Side-chain replacements in a minibinder against a CheW-like protein

The starting design is a 69-residue minibinder that rests two helices, a strand and its tail loop against a bacterial CheW-like domain-containing protein. Every structure and binding outcome here is a computed prediction, with no measurement behind it.

Target sequence: MPRAVICLHGGNRYAIPLSAVRRVTEMSYVSRVPRAPPSLLGIMNTQGRVACLVDLGPLVGLKARPARPEGKVVMLQRARGEVGIYVSEVAGIADLPAEARDLPERQGAAHAQVDSAEGPVKLIDPEQLQRAIDNLVEA

Starting binder sequence: MTVEERKKAVMEEFSELVEFFRDNGFEPFVVEMPDGELELWAKDKKTGKIYEPKELIKLILQLLGIAPN

Folding the sequences together gives this model.
């Protein structure tokens, strides 16, 4: 059974498979990049490593919103580079139900949904998430 | 404010990005555009190539190892 990090963002619950997550960390100071697309919040220095900080919102079909200092950063597993996904809140780690239904319309990297005791949870396809990040250079 | 003071303010606003570029062999600098707007540009210190603002995002992602060269 896949385990996932459950994130709250834009009024929705999202599940990012735990296998795609390196760790969850706090926000630190973010330097903006001039003329960045809405999803690219900037670069963030965490313990001497520089990471690209990306808002989950546009990656799942939501509008970008200002990041808040109480938000969380989901650092992704990557072969190269440091990328963090900004989310409003991390609710915890959970086992996902086996049954999921496809979303009627794909919402960026969100492709399916499961029910949970806390309400519906949208499933993030980690390959689509990483592809969206790689495509930031196409902006 | 003088143009020089305004340019220093831009460099301070983007201070961590400036440091990141310098750590990677680039020298960031500020250009005053004809309309008076200030823009952040970068120069590759090894080759002399100049990167304008629309090129910086790709450059940053390449330097971070996220995008290919």
């Amino acid at each position: 059974m896949p385990r996932a990090v459950i994130c709250l963002h834009g009024g929705n619950r999202y599940a990012i498979p735990l296998s795609a997550v390196r760790r969850v960390t706090e926000m630190s100071y973010v330097s903006r990049v001039p003329r960045a697309p809405p999803s690219l919040l900037g670069i963030m220095n965490t313990q001497g490593r520089v990471a690209c900080l990306v808002d989950l919102g546009p990656l799942v079909g939501l509008k970008a919103r200002p990041a808040r200092p109480e938000g969380k950063v989901v650092m992704l597993q990557r072969a190269r580079g440091e990328v963090g996904i900004y989310v409003s809140e991390v609710a915890g780690i959970a086992d996902l139900p086996a049954e999921a239904r496809d979303l009627p319309e794909r919402q960026g990297a969100a492709h399916a949904q499961v029910d949970s005791a806390e309400g519906p949870v949208k499933l993030i396809d980690p390959e689509q998430l990483q592809r969206a990040i790689d495509n930031l250079v196409e902006a | 404010m003088t143009v020089e003071e305004r340019k220093k303010a831009v460099m301070e606003e983007f201070s961590e990005l400036v440091e990141f570029f310098r750590d990677n062999g680039f020298e960031p600098f500020v250009v005053e555009m004809p309309d008076g707007e200030l823009e952040l540009w970068a120069k590759d210190k090894k080759t002399g190539k100049i990167y304008e603002p629309k090129e910086l995002i790709k450059l940053i992602l390449q330097l971070l190892g996220i995008a290919p060269n």

The binder's first helix sets Glu13 and Phe14 against the target loop that carries Arg32 and Pro34, while binder Phe20 reaches target strand residues Ile43 and Val50. From the binder's second strand, Glu39 pairs with target Arg35. The second helix runs from that same target loop toward Cys52 and Val137, where the binder's tail also settles. Each variant is made from, and compared with, the best design so far, called the working design.

The takeaway for F20L is that predicted binding holds steady. In the first helix, Phe20 touches target Ile43 and Val50, whereas the smaller leucine reaches only Ile43. The ring seems dispensable, but with nothing gained the working design stays as it is.

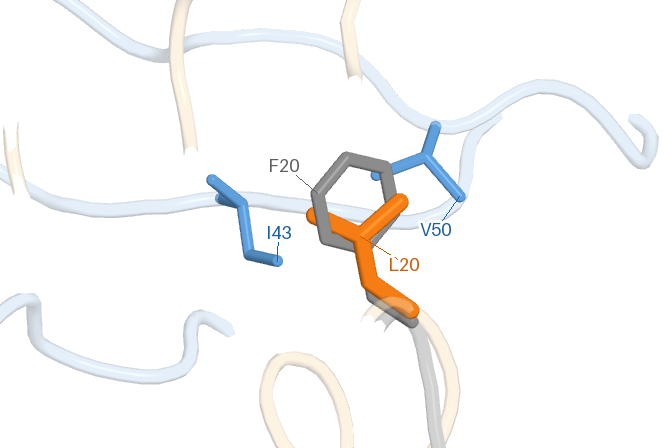
F20L beside target Ile43 and Val50, with the old side chain in gray, the new one in orange and target residues in blue. The close-ups each come from a single predicted structure, whose polar contacts are dashed; the text goes by what most predictions agree on, which may be fewer bonds.

The F20Q variant looks like a better binder than the working design in the prediction. Glutamine keeps target Val50 and gives up Ile43, while binder Ser15 and Glu16 gain backbone hydrogen bonds to target Ser31. The benefit may lie in how the helix sits, though the contacts do not settle this. Gln20 is carried forward.

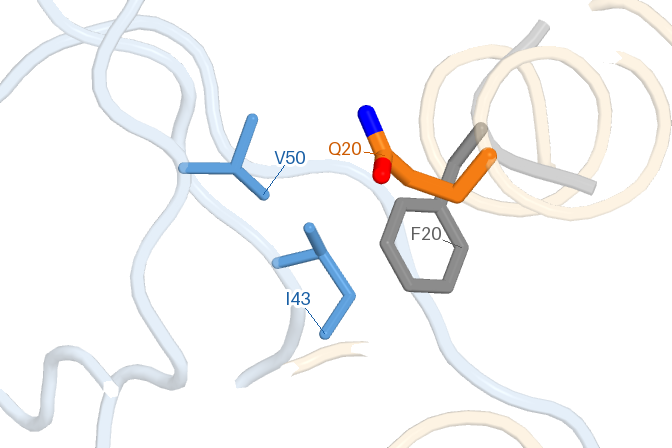
F20Q with target Ile43 and Val50.

The computed consequence of G65T is greatly weakened binding. Binder Gly65 lies in the loop after the second helix, just grazing target Arg80 and Gly81, and the threonine variant cannot be placed reliably. Glycine allows backbone angles that a branched residue resists, which this turn may need.

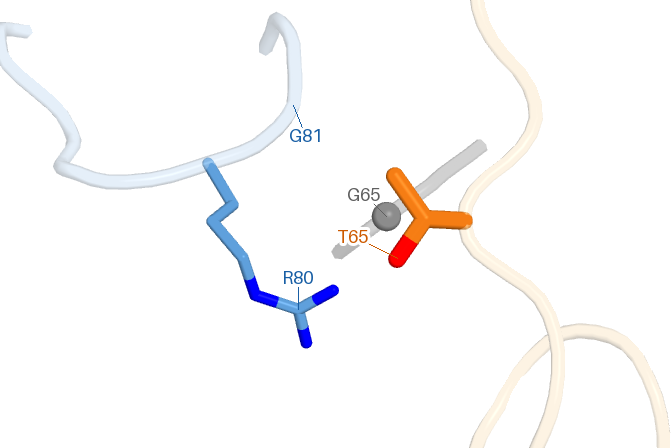
G65T laid onto the earlier design's pose, near target Arg80 and Gly81.

Q20I/E39Q is worth a look because it is predicted to impair binding. Binder position 20 trades target Val50 for Ile43, and neutral Gln39 loses the salt bridge to target Arg35. Either replacement could be responsible, and neither is kept.

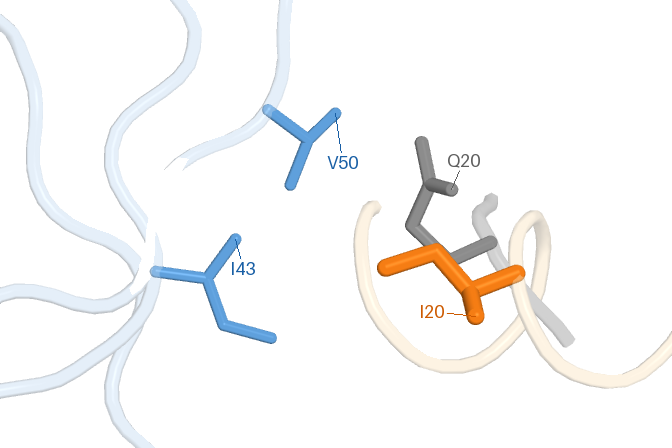
Q20I with target Ile43 and Val50.

With E13K/L61R, affinity is expected to fall sharply, and no dependable bound arrangement emerges. Binder Glu13 normally pairs with target Arg32, and Leu61 in the second helix lies against target Cys52 and Val137. One replacement brings like charges together and the other puts a charge on a nonpolar patch, but this variant cannot separate their effects.

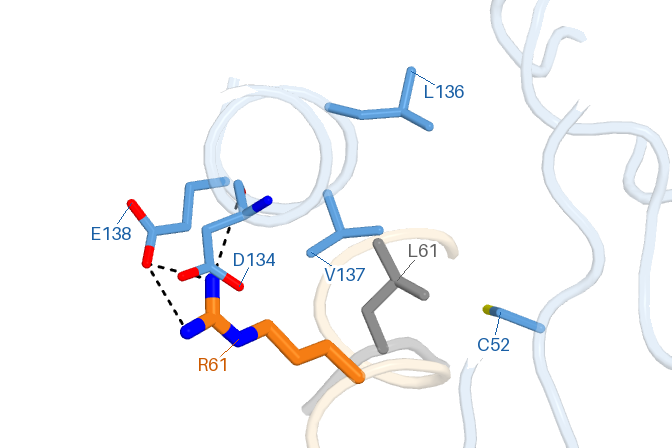
L61R among target Cys52, Leu136, Val137 and their neighbors.

For E16D, the takeaway is that modelled binding deteriorates badly. Glu16, in the first helix, touches target Ile43 and hydrogen bonds to Asn45, alongside its backbone bond to Ser31. Aspartate has the same charge, yet leaves the binder's placement uncertain. Being one carbon shorter, it may cover this surface poorly.

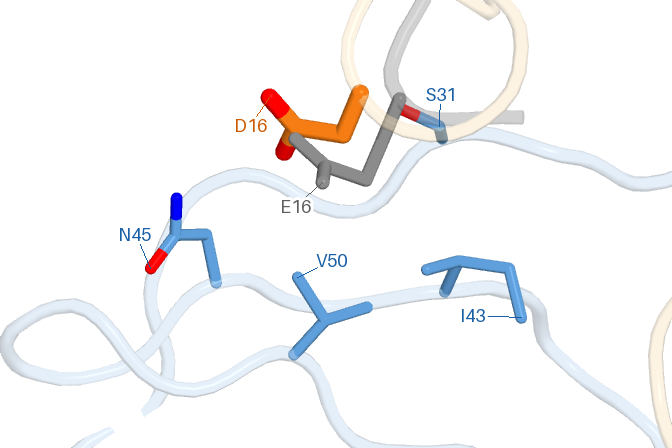
E16D with target Ser31, Ile43, Asn45 and Val50.

The L64D variant is modelled as a far worse binder, with no convincing fit to the target. Leu64, at the end of the second helix, rests on target Val50. A carboxylate there would probably have to shed water without a compensating partner.

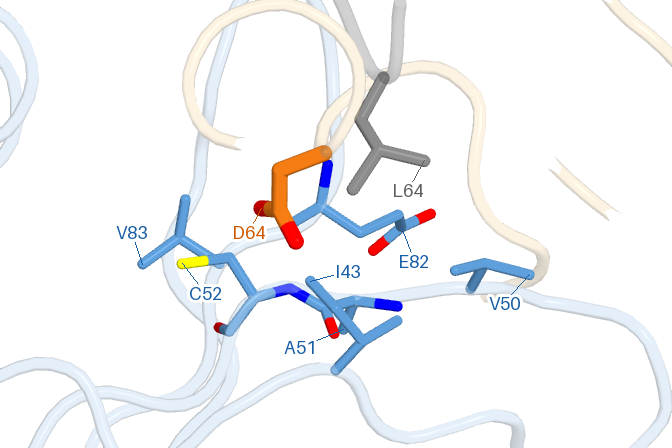
L64D laid onto the earlier design's pose, near target Ile43, Val50, Cys52 and Glu82.

The predicted consequence of F14I/E16L is weakened binding. Binder Phe14 covers target Arg32, Val33 and Pro34, whereas isoleucine only skims that loop. Leu16 exchanges hydrogen bonds for packing across target Ser31, Ile43, Met44 and Asn45. The lost ring is a plausible cause, although the two replacements are confounded.

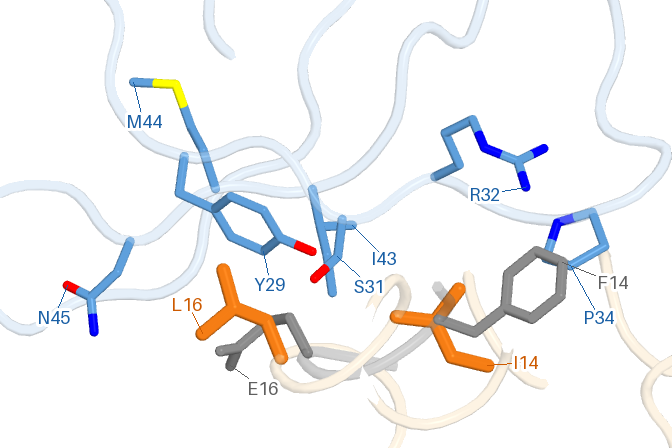
F14I/E16L with target Ser31, Arg32, Pro34, Ile43, Met44 and Asn45.

L64V merits a look because it severely impairs computed binding. Where binder Leu64 meets target Val50, valine leaves the complex without a trustworthy arrangement. Nonpolar character alone appears insufficient: valine has less reach than leucine and is less comfortable in a helix.

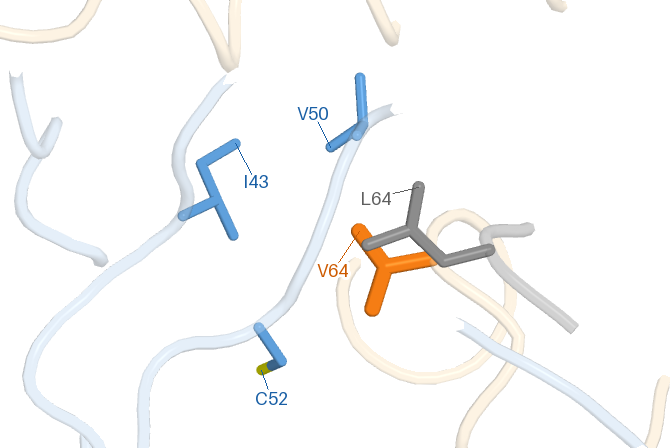
L64V with target Ile43, Val50 and Cys52.

In the event of L64H/P68W, predicted affinity drops steeply, and the binder has no clear seat on the target. The pair puts a polar ring in place of the leucine on target Val50, and a bulky one in place of a tail proline that only brushes target Arg80. The other Leu64 variants cast suspicion on histidine, but tryptophan may contribute.

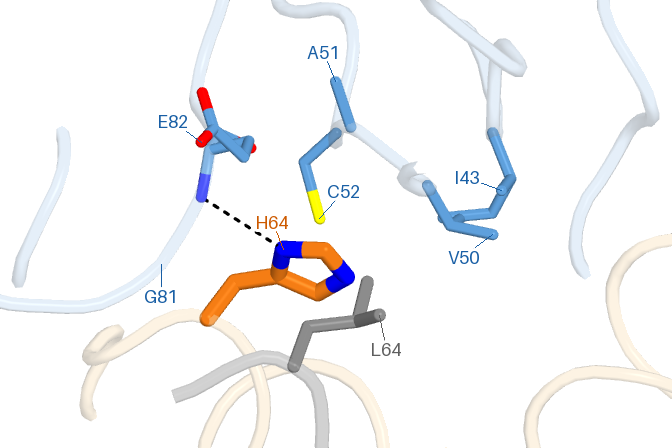
L64H with target Ile43, Val50, Cys52 and Glu82.

The takeaway for E39S is that predicted binding deteriorates. Binder Glu39 forms a salt bridge with target Arg35, while the short, neutral serine makes no lasting contact. This suggests that the lost charge also contributes to the Q20I/E39Q result.

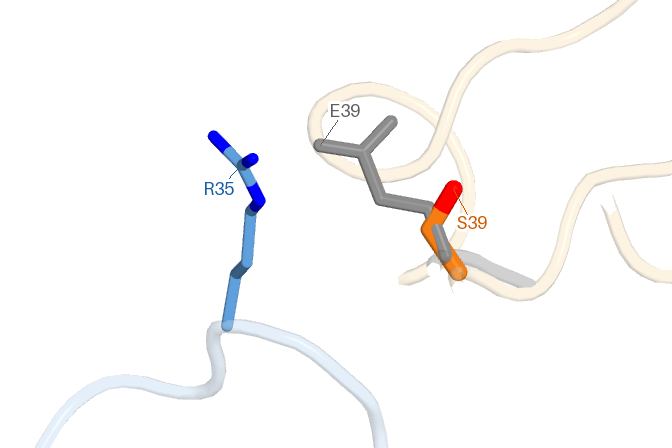
E39S with target Arg35.

The E16F/I57P variant looks like a far better binder in the prediction. Phe16 gives up glutamate's hydrogen bonds and spreads over target Ser31, Ile43, Met44, Asn45 and Val50, a surface that seems to suit a broad ring. In the second helix, Pro57 touches target Val33 and Ala36 just as isoleucine does, while binder Leu17 and Ile60 gain contact with target Val33. Both replacements enter the working design, with their separate shares unresolved by this variant.

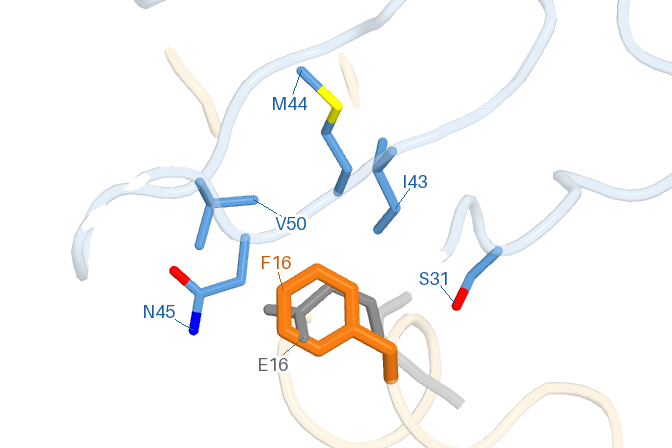
E16F with target Ser31, Ile43, Met44, Asn45 and Val50.

The computed consequence of P57I is much weaker binding. Restoring isoleucine keeps target Ala36 but loses Val33, and binder Leu61 parts from target Leu40. Proline therefore matters in its own right when Phe16 is present. It often disrupts helices, but here its compact ring may help the helix fit against the target loop.

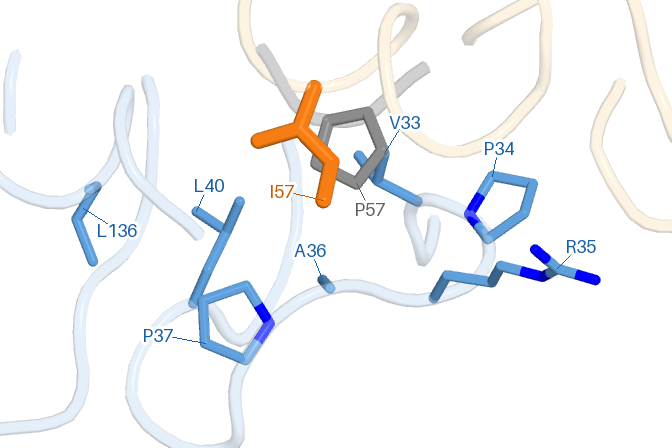
P57I with target Val33, Ala36, Leu40 and nearby residues.

F16N is worth examining because it impairs modelled binding. Asparagine hydrogen bonds to the backbone of target Tyr29 and Ile43, but loses the ring's contacts with Met44, Asn45 and Val50. The new polar bonds apparently do not repay the lost coverage, so Phe16 stays.

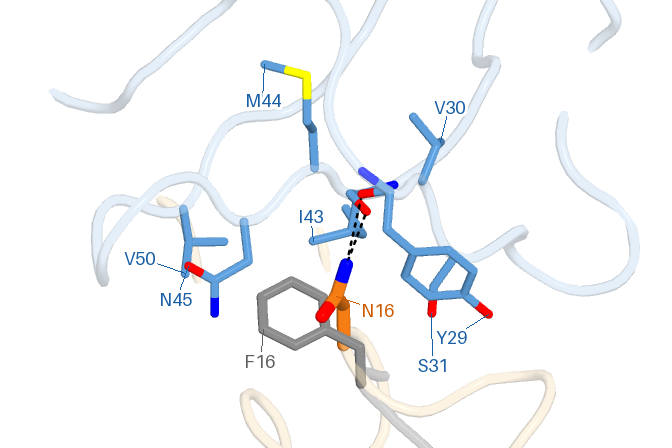
F16N with target Tyr29, Ser31, Ile43, Met44, Asn45 and Val50.

With P53E, affinity is expected to increase. Early in the second helix, Pro53 touches only target Arg35, while glutamate lies along both Pro34 and Arg35. Binder Pro57 also gains contact with that arginine. A negative charge may be welcome here, although no salt bridge appears. Glu53 joins the working design.

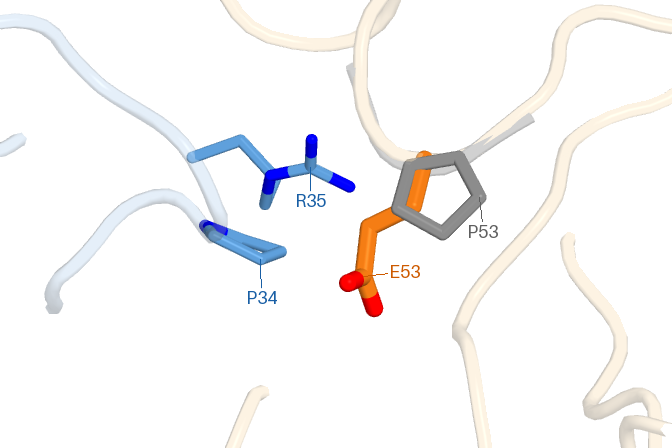
P53E with target Pro34 and Arg35.

For K54D, the takeaway is that computed binding holds steady. At this second-helix position, both lysine and aspartate make only glancing contact with target Arg35, which may be why reversing the charge matters little. Lys54 is retained.

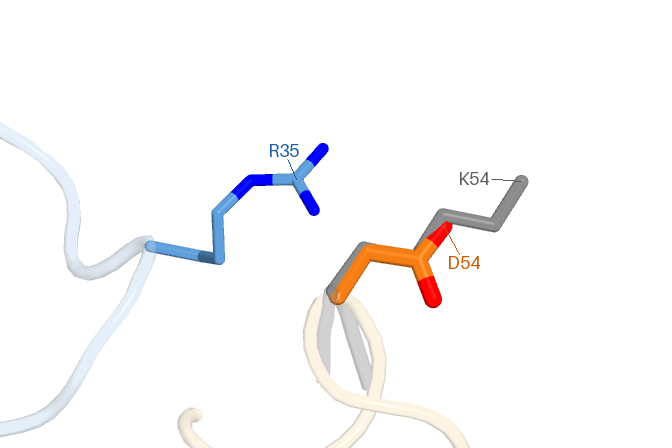
K54D with target Arg35.

The F14E variant is predicted to be a worse binder than the working design. Glutamate keeps target Pro34 but loses the ring's contact with Arg32, and binder Glu13 loses its salt bridge to that arginine. The aromatic face may support the arginine better than another negative charge does.

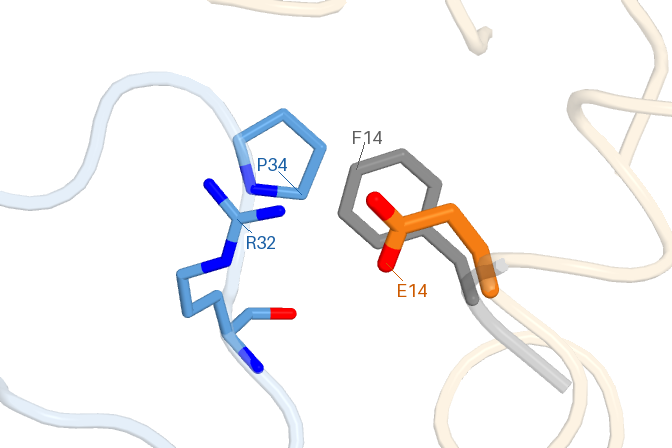
F14E with target Arg32 and Pro34.

The modelled consequence of E13K is preserved binding. The salt bridge to target Arg32 disappears and lysine finds no stable partner, so that pairing seems dispensable. This points to L61R as the likelier problem in E13K/L61R, although the working design has since changed. Glu13 stays.

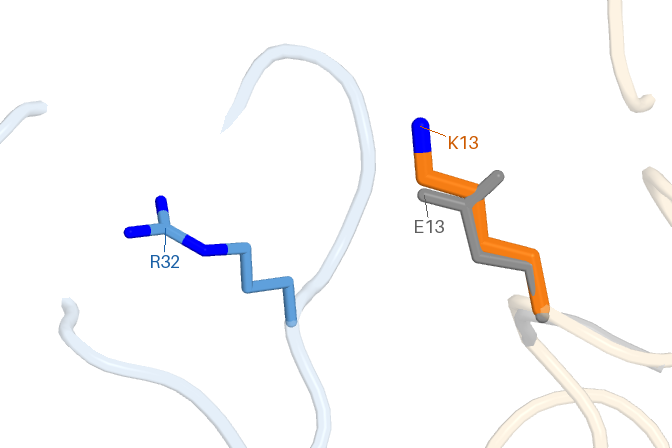
E13K with target Arg32.

E53Y is worth a look because it greatly impairs predicted binding. Tyrosine touches target Pro34 and Arg35 just as glutamate does, so the contacts do not explain the drop. Lost charge or added bulk could be involved, and Glu53 is kept.

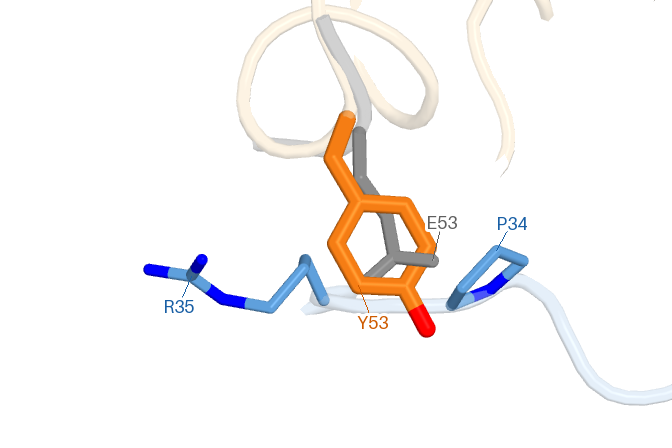
E53Y with target Pro34 and Arg35.

The best design overall carries E16F/F20Q/P53E/I57P. It is predicted to bind far better than the start, with a confidently modelled interface.

Final binder sequence: MTVEERKKAVMEEFSFLVEQFRDNGFEPFVVEMPDGELELWAKDKKTGKIYEEKELPKLILQLLGIAPN

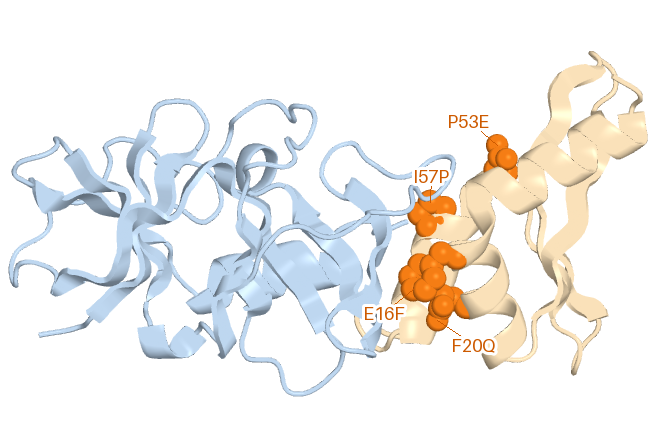
The final complex, with the target in pale blue, the binder in pale orange and side chains that differ from the start as orange spheres.

Against this target, the predictions favor two aromatic rings on the binder's first helix: Phe14 against target Arg32 and Pro34, and Phe16 across the strand surface around target Ile43 and Val50. Glutamine fares best of the residues tried at binder position 20. On the second helix, they favor glutamate at 53 beside target Arg35, compact proline at 57 against target Val33 and Ala36, and leucine at 64 on target Val50. Binder Leu61 probably needs to stay nonpolar, and Gly65 is best left in the following turn. Binder Glu39 helps where tested, although its salt bridge is not among the final contacts, while charge at binder positions 13 and 54 matters little.

The predictions argue against short polar side chains at binder position 16, removing the ring at 14, tyrosine at 53, a return to isoleucine at 57, and shortening or charging the leucine at 64.